A binder for this site on MraZ, a transcriptional regulator from a Nitrospinota bacterium, faced a mixed chemical problem. It had to cover greasy helical side chains while satisfying the polar groups of neighbouring strands and the charges around the rim, since a polar group stripped of water usually needs a new partner.

Target sequence: MLFGSYPASIDEKGRVHIPSVLAKQVGDNETVMVADWGQCIAAFPPASFEEMGKRLHEQSRSKEHRERVHRIVSSFYPSTIKGGKLLIPQDLRAKKKLNKTVNVVGMLEHIEIWSHDDWRKKDSERGVRDIRDDLNELGIL

Starting antibody Fv: VH: QVQLKQSDAELVKPGASVKISCKASGYKSYLQPAHWVKQKPEQGLDWIGYIFPALDIAKYNEKFKDKVTLTADKSSSTASMHLNSLTSEDSAVYFCKRQLDDDTYWGQGTTLTVSS VL: DILMTQSHKFMSTSVGDRVSITCKASQDVGYRFAWYQQKPGRSPKVLIYSISYRHTGVPDRFTGSGSGTDFTLTISNVQSEDLTDYFCQQSESLPETFGVGTKLELK

Co-folded model of the target and the binder:
Amino acid sequence: MLFGSYPASIDEKGRVHIPSVLAKQVGDNETVMVADWGQCIAAFPPASFEEMGKRLHEQSRSKEHRERVHRIVSSFYPSTIKGGKLLIPQDLRAKKKLNKTVNVVGMLEHIEIWSHDDWRKKDSERGVRDIRDDLNELGIL
Amino acid sequence: QVQLKQSDAELVKPGASVKISCKASGYKSYLQPAHWVKQKPEQGLDWIGYIFPALDIAKYNEKFKDKVTLTADKSSSTASMHLNSLTSEDSAVYFCKRQLDDDTYWGQGTTLTVSS
Amino acid sequence: DILMTQSHKFMSTSVGDRVSITCKASQDVGYRFAWYQQKPGRSPKVLIYSISYRHTGVPDRFTGSGSGTDFTLTISNVQSEDLTDYFCQQSESLPETFGVGTKLELK
């Protein structure tokens, strides 16, 4: 499972340095599926993406479902982690204004990549960051 | 190195069926759609469809849905296009294509000749 | 289906010139638009993707521009190897569709 938040760099070619702890979990030379994820970019390892595919396949039959599946399929870009670096597709880099400094975040089953500015904004909006409150609200504590 | 190698040229008789293959090397091809394109002389390019192996999804241009069946074998990294009930109108060059890392890769093309 | 129209089947030019090839989509294709080059007997080669981004290895004399429905491929300082076929393509909507092509010839 993928954990933690790590400052990282993105080079002029659009490659993000994936922290070694996360890169080991995904695997070097591995293909990941990259998509626009609202305020960030998500990168799904193969196993996580394949599980999503099984769920999609189990539900197909309606015209509306086929259109939804097409939107989903067309939103993912395959990229390779090479030497601990992941290429972020050009369109997504421009859309998210990724420049030099990013935050790479492990989200259990996928990785998120945030611009520095958006990550700082998200972090400042949390105010009190007491995970004990969150776990209690989820009924885990 | 990403490479797409297609099967050799085919000479077949009308009414026959043929399988054209496209083998990917240098990456895990099952995580991306394999697209197929038909090119006849002076008629440009026609998109046939794609198969997305990881999702077990195939989509077809309506123009080809009764002519073509797309399959993929994840273990061999091979996508295949099956053409049935061949006529002279099916004589063309057929290409596979895939995308990775913002680059598009095309196979070398497979020439199909349907002749009496 | 989205119709991709290249108004000129043939265009004449000279080495060293600037030439512009146009393509019109029958409806908005967003940024899912590409230009391809194809030499005789060869596979198509993508030149420009997402309207204006050069594919890896494409010389900077090739530029793409446009938006919505109107797109242009501009070749500055035309070289002899550029005298071949060019196709536009949309991938916003299935089926993906291509222009019929423009052949660039020596004047």

Binder residues carry HC for the heavy chain or LC for the light chain, and unlabelled residues belong to the target. Numbering is sequential along each chain. All structures and binding effects here were computed, and only experiments could confirm them.

In the starting design, the first lead, CDR-H2 lay against the helical residues Phe49, Gly53 and Val73. CDR-H3 followed the strand from Pro78 to Thr80, CDR-H1 reached Glu30, and the light chain met Ser74, Gln90 and Asp91.

The mutant with HC Tyr50→Leu and HC Phe52→Asp ranked far worse than the start. Both CDR-H2 rings had rested on Val73, with HC Phe52 also against Phe49. The mutant had no reliable predicted pose, so its contacts could not be read. Placing a carboxylate on this hydrophobic patch was a plausible liability.

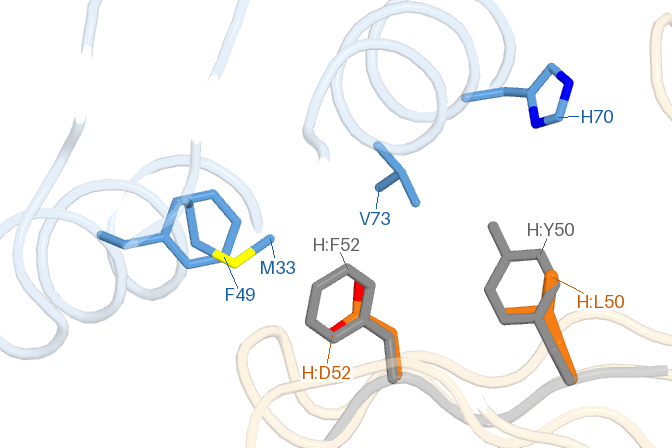
HC Tyr50→Leu and HC Phe52→Asp are overlaid on the earlier pose near Phe49 and Val73, with old side chains gray, new ones orange and target residues blue. These views use one predicted model apiece and draw its polar contacts as dashes; the text counts only contacts that most of the models share.

HC Gln32→Thr with LC Arg32→Ile ranked better and became the current lead. In CDR-H1, threonine kept the contact with Pro78. In CDR-L1, arginine had hydrogen-bonded to the Ser74 backbone, whereas isoleucine only grazed Tyr77 and Asp91. These local changes did not explain the gain. It may have come from resettling of CDR-H2, where HC Tyr50 gained a hydrogen bond to His70, HC Leu55 reached Val73, and HC Lys59 formed a salt bridge with Glu67.

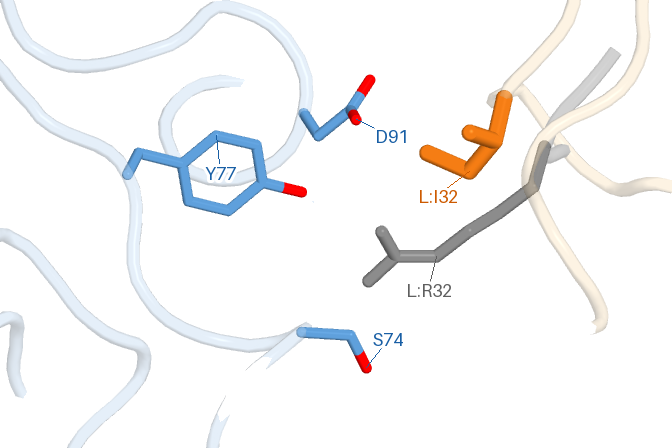
LC Arg32→Ile is shown with Ser74, Tyr77 and Asp91.

Combining HC Ile57→Val and HC Asp102→Gln gave a far worse rank. Isoleucine in CDR-H2 had lain against Leu56, His57 and Ser60, but the shorter valine made no lasting contact. In CDR-H3, glutamine kept Pro89 while losing both Leu87 and the aspartate's hydrogen bond to the Gln90 backbone. The salt bridge to Glu67 also disappeared. Even chemically conservative changes could evidently spoil the fit.

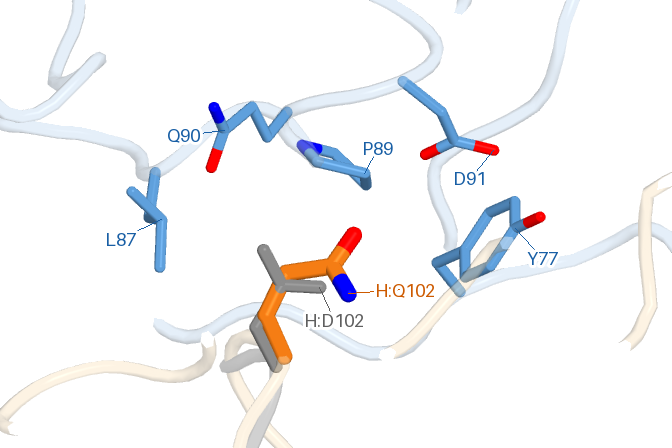
HC Asp102→Gln is shown with Leu87, Pro89 and Gln90.

HC Leu55→Trp together with LC Ile32→Lys ranked better, and both were carried forward. Leucine had touched Phe49, Gly53 and Val73. Tryptophan kept these, extended to Met52, Leu56, Val69 and Ile72, and hydrogen-bonded to the Phe49 backbone. A broad indole suited this hollow between helices, where Gly53, having no side chain, left room. Lysine replaced a glancing contact with a hydrogen bond to Tyr77 and a salt bridge to Asp91. Either mutation could have supplied the gain.

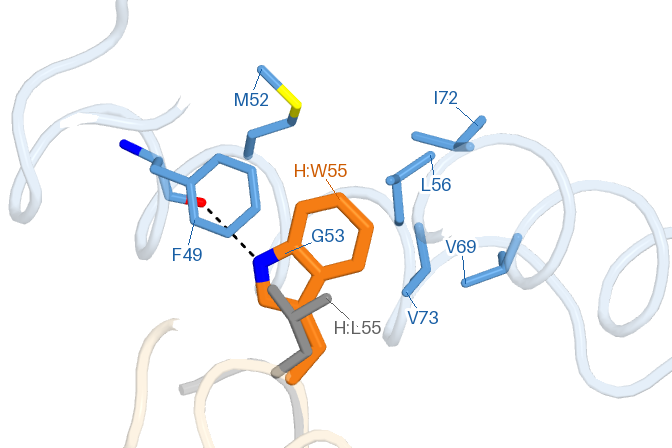
HC Leu55→Trp is shown among Phe49, Met52, Gly53, Leu56, Val69, Ile72 and Val73.

With HC Tyr50→Glu and HC Leu100→Phe, the design ranked far worse than the current lead. Glutamate preserved the hydrogen bond to His70 but left Val73. In CDR-H3, phenylalanine abandoned Pro78 and Ser79 for Thr31, and HC Asp102 lost its hold on Pro89 and the Gln90 backbone. The larger ring may have dislodged the loop, although a new charge beside Val73 could also have been costly.

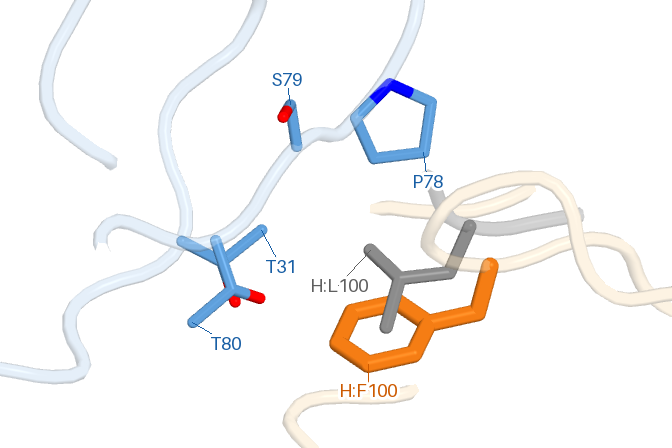
HC Leu100→Phe is shown with Thr31, Pro78, Ser79 and Thr80.

The CDR-H3 pair HC Gln99→Phe and HC Asp103→Thr ranked better, becoming the current lead. Glutamine had only brushed Pro78, while phenylalanine settled against both Tyr77 and Pro78, and LC Lys32 also closed onto Tyr77. Aromatic faces pack well against proline and other rings, making this the likelier explanation. Neither residue at HC position 103 made steady target contact, though removing its charge may have helped indirectly.

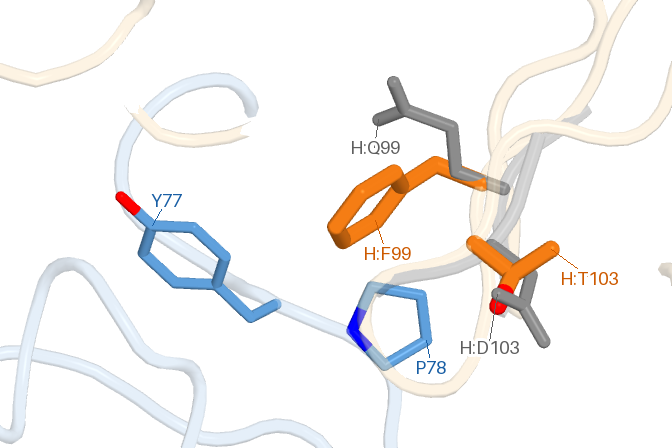
HC Gln99→Phe and HC Asp103→Thr are shown with Tyr77 and Pro78.

A far worse rank followed HC Phe52→Tyr and HC Ile57→Ala. Tyrosine kept the contacts with Phe49 and Val73, but its hydroxyl found no hydrogen bond to the target. Isoleucine, which by then rested on His70, gave way to an alanine that scarcely reached Val69 or His70. Lost packing or an unsatisfied hydroxyl might have been responsible, though the contacts changed little for so large a drop.

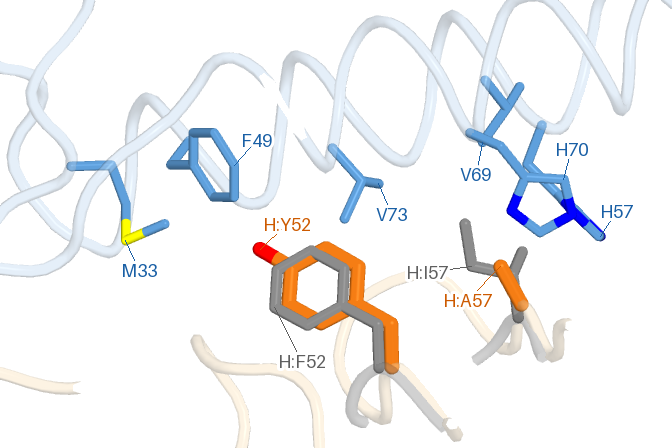
HC Phe52→Tyr and HC Ile57→Ala are shown with Phe49, Val69, His70 and Val73.

The mutant carrying HC Pro33→Tyr and HC Asp101→His ranked far worse. In CDR-H1, tyrosine turned proline's marginal contact with Val73 into packing, plus hydrogen bonds to the Val73 and Ser74 backbones. Histidine retained the main-chain pairing with Pro78 and a hydrogen bond to Thr80, but lost the aspartate's bond to the Thr80 backbone. Nearby, HC Leu100 left Ser79 and HC Asp102 left Pro89. The new contacts apparently could not offset a disturbed CDR-H3, or perhaps the loss of proline's rigidity.

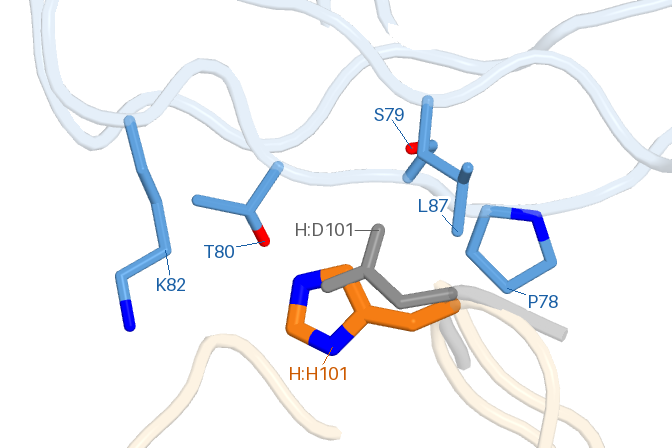
HC Asp101→His is shown with Pro78, Ser79 and Thr80.

HC Leu100→Ile plus HC Asp102→Leu ranked worse. Isoleucine, branched closer to the backbone, held Pro78 but lost Ser79. Leucine still covered Leu87 and Pro89, yet its side chain could not hydrogen-bond, and the link to the Gln90 backbone vanished. Packing by HC Phe99 and HC Asp101 also thinned, suggesting that this loop fitted the strand as a unit.

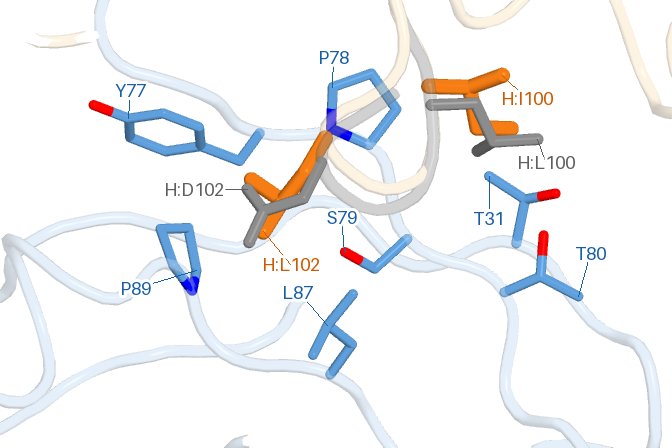
HC Leu100→Ile and HC Asp102→Leu are shown with Pro78, Ser79, Leu87 and Pro89.

Introducing HC Lys28→Asn with the reversion HC Phe99→Gln also ranked worse. In CDR-H1, a salt bridge to Glu30 became a neutral hydrogen bond. Glutamine gave up Tyr77 and again only skimmed Pro78. This supported the value of the aromatic ring, without separating it from that of the charge pair.

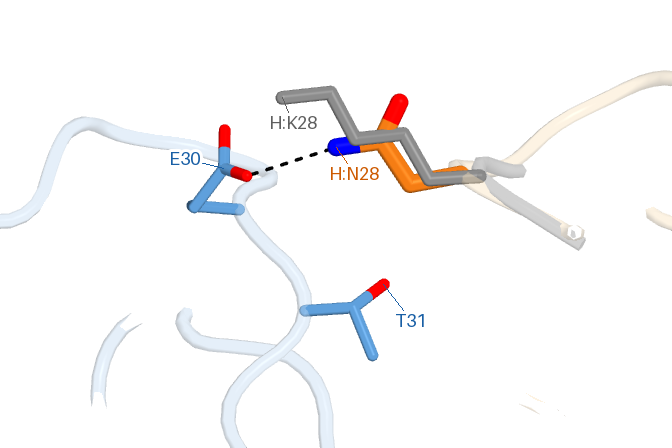
HC Lys28→Asn is shown with Glu30 and Thr31.

HC Ile57→Asn and HC Asp101→Phe together ranked far worse, and no dependable pose emerged. The former put a polar amide where isoleucine had leaned on His70. The latter replaced the carboxylate beside Thr80 with a bulky ring unable to take over its hydrogen bonds. Either mismatch could have upset the interface.

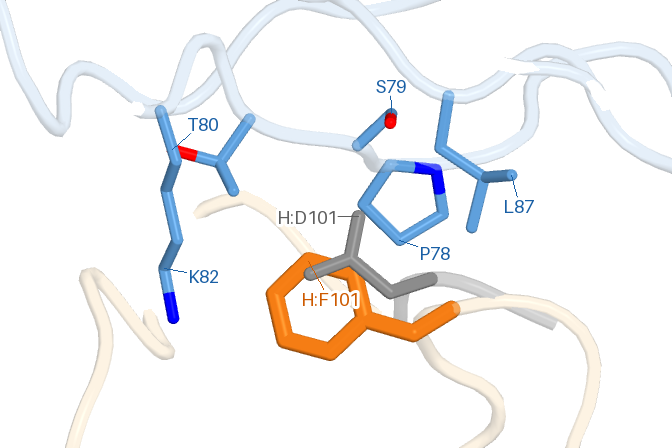
HC Asp101→Phe is shown with Pro78, Ser79 and Thr80.

LC Tyr49→Phe with LC Leu94→Arg left the rank essentially unchanged, so the current lead stood. At framework position LC 49, phenylalanine packed against Gln90, which tyrosine had only grazed. In CDR-L3, arginine stayed as marginal to Ser74 as leucine had been. Such peripheral positions seemed tolerant, even of an added charge.

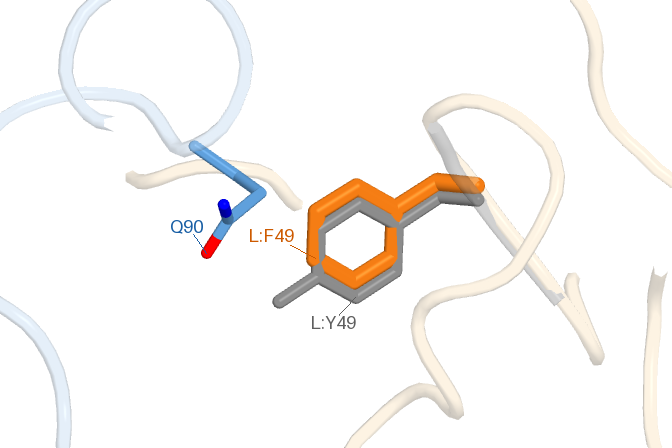
LC Tyr49→Phe is shown beside Gln90.

The mutant with HC Tyr30→Ile and LC Tyr53→Trp ranked about level with the current lead and was not kept. Isoleucine in CDR-H1 lost the hydrogen bond and most of the contact with Glu50. Tryptophan in CDR-L2 still covered Gln90, but without tyrosine's hydrogen bond. These bonds may have been worth little because water could replace them.

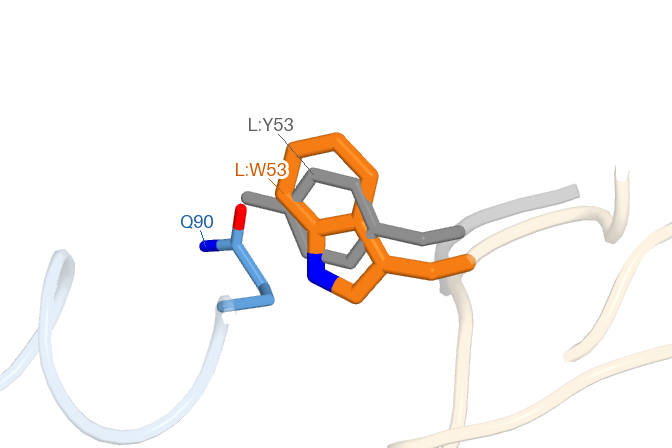
LC Tyr53→Trp is shown beside Gln90.

HC Tyr50→His and LC Tyr53→Gln made no appreciable difference to the rank, and the current lead remained. Histidine kept the hydrogen bond to His70 but lost the packing on His70 and Val73, while glutamine lost steady contact with the target. HC Phe52 left Phe49 and HC Trp55 lost its bond to that residue's backbone, though new CDR-H1 contacts may have compensated. Tyrosine was therefore not essential at HC position 50, and lost Val73 packing alone could not explain the earlier drop with glutamate.

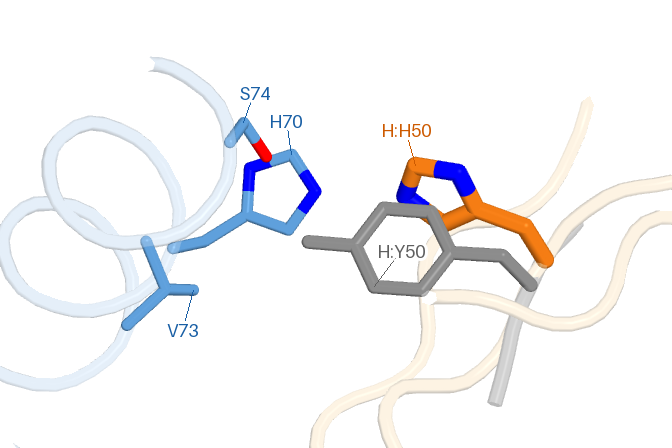
HC Tyr50→His is shown with His70, Val73 and Ser74.

HC Asp56→Tyr with LC Tyr49→Phe ranked about the same and was set aside. Aspartate in CDR-H2 had been at the edge of His57, and tyrosine found no stable partner. HC Trp55 lost its backbone hydrogen bond to His57, while phenylalanine again met Gln90. A large ring seemed to offer little without a surface to cover.

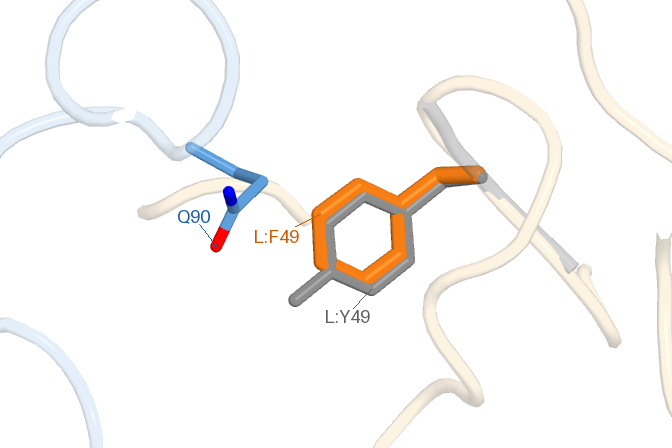
LC Tyr49→Phe is shown next to Gln90.

The best design overall thus carried HC Gln32→Thr, HC Leu55→Trp, HC Gln99→Phe, HC Asp103→Thr and LC Arg32→Lys, the last reached by way of isoleucine. It ranked far better than the start, with a confidently predicted interface.

Final Fv: VH: QVQLKQSDAELVKPGASVKISCKASGYKSYLTPAHWVKQKPEQGLDWIGYIFPAWDIAKYNEKFKDKVTLTADKSSSTASMHLNSLTSEDSAVYFCKRFLDDTTYWGQGTTLTVSS VL: DILMTQSHKFMSTSVGDRVSITCKASQDVGYKFAWYQQKPGRSPKVLIYSISYRHTGVPDRFTGSGSGTDFTLTISNVQSEDLTDYFCQQSESLPETFGVGTKLELK

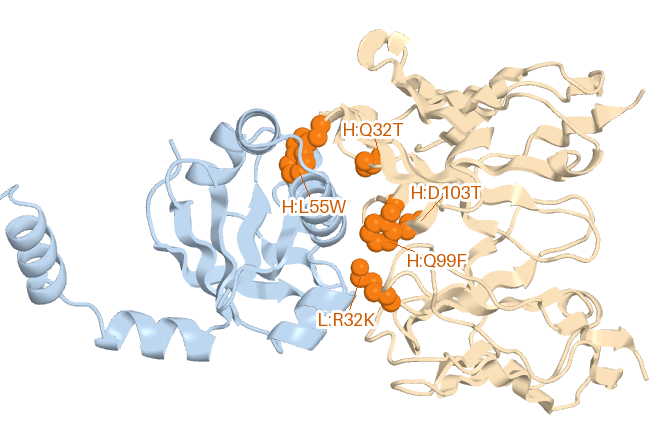
The whole final complex is shown with the target pale blue, the binder pale orange and the side chains that differ from the start as orange spheres.

Because mutations came in pairs, each positional preference remained an inference. On the helical face, the predictions favored a large aromatic at HC 55 filling the hollow around Phe49, Leu56 and Ile72, supported by HC Phe52 on Val73 and HC Ile57 on His70. At HC 50, they favored a ring able to hydrogen-bond to His70. Along the strand and the surface beside it, they favored HC Phe99 against Tyr77 and Pro78, HC Leu100 against Pro78 and Ser79, and short carboxylates at HC 101 and HC 102 bonding to Thr80 and the Gln90 backbone. Lysines at HC 28, HC 59 and LC 32 complemented Glu30, Glu67 and Asp91, while HC 30, HC 56, LC 49, LC 53 and LC 94 appeared permissive. The predictions argued against acidic side chains beside Val73, smaller or polar replacements for HC Ile57, and changes in bulk or shape from HC Leu100 through HC Asp102.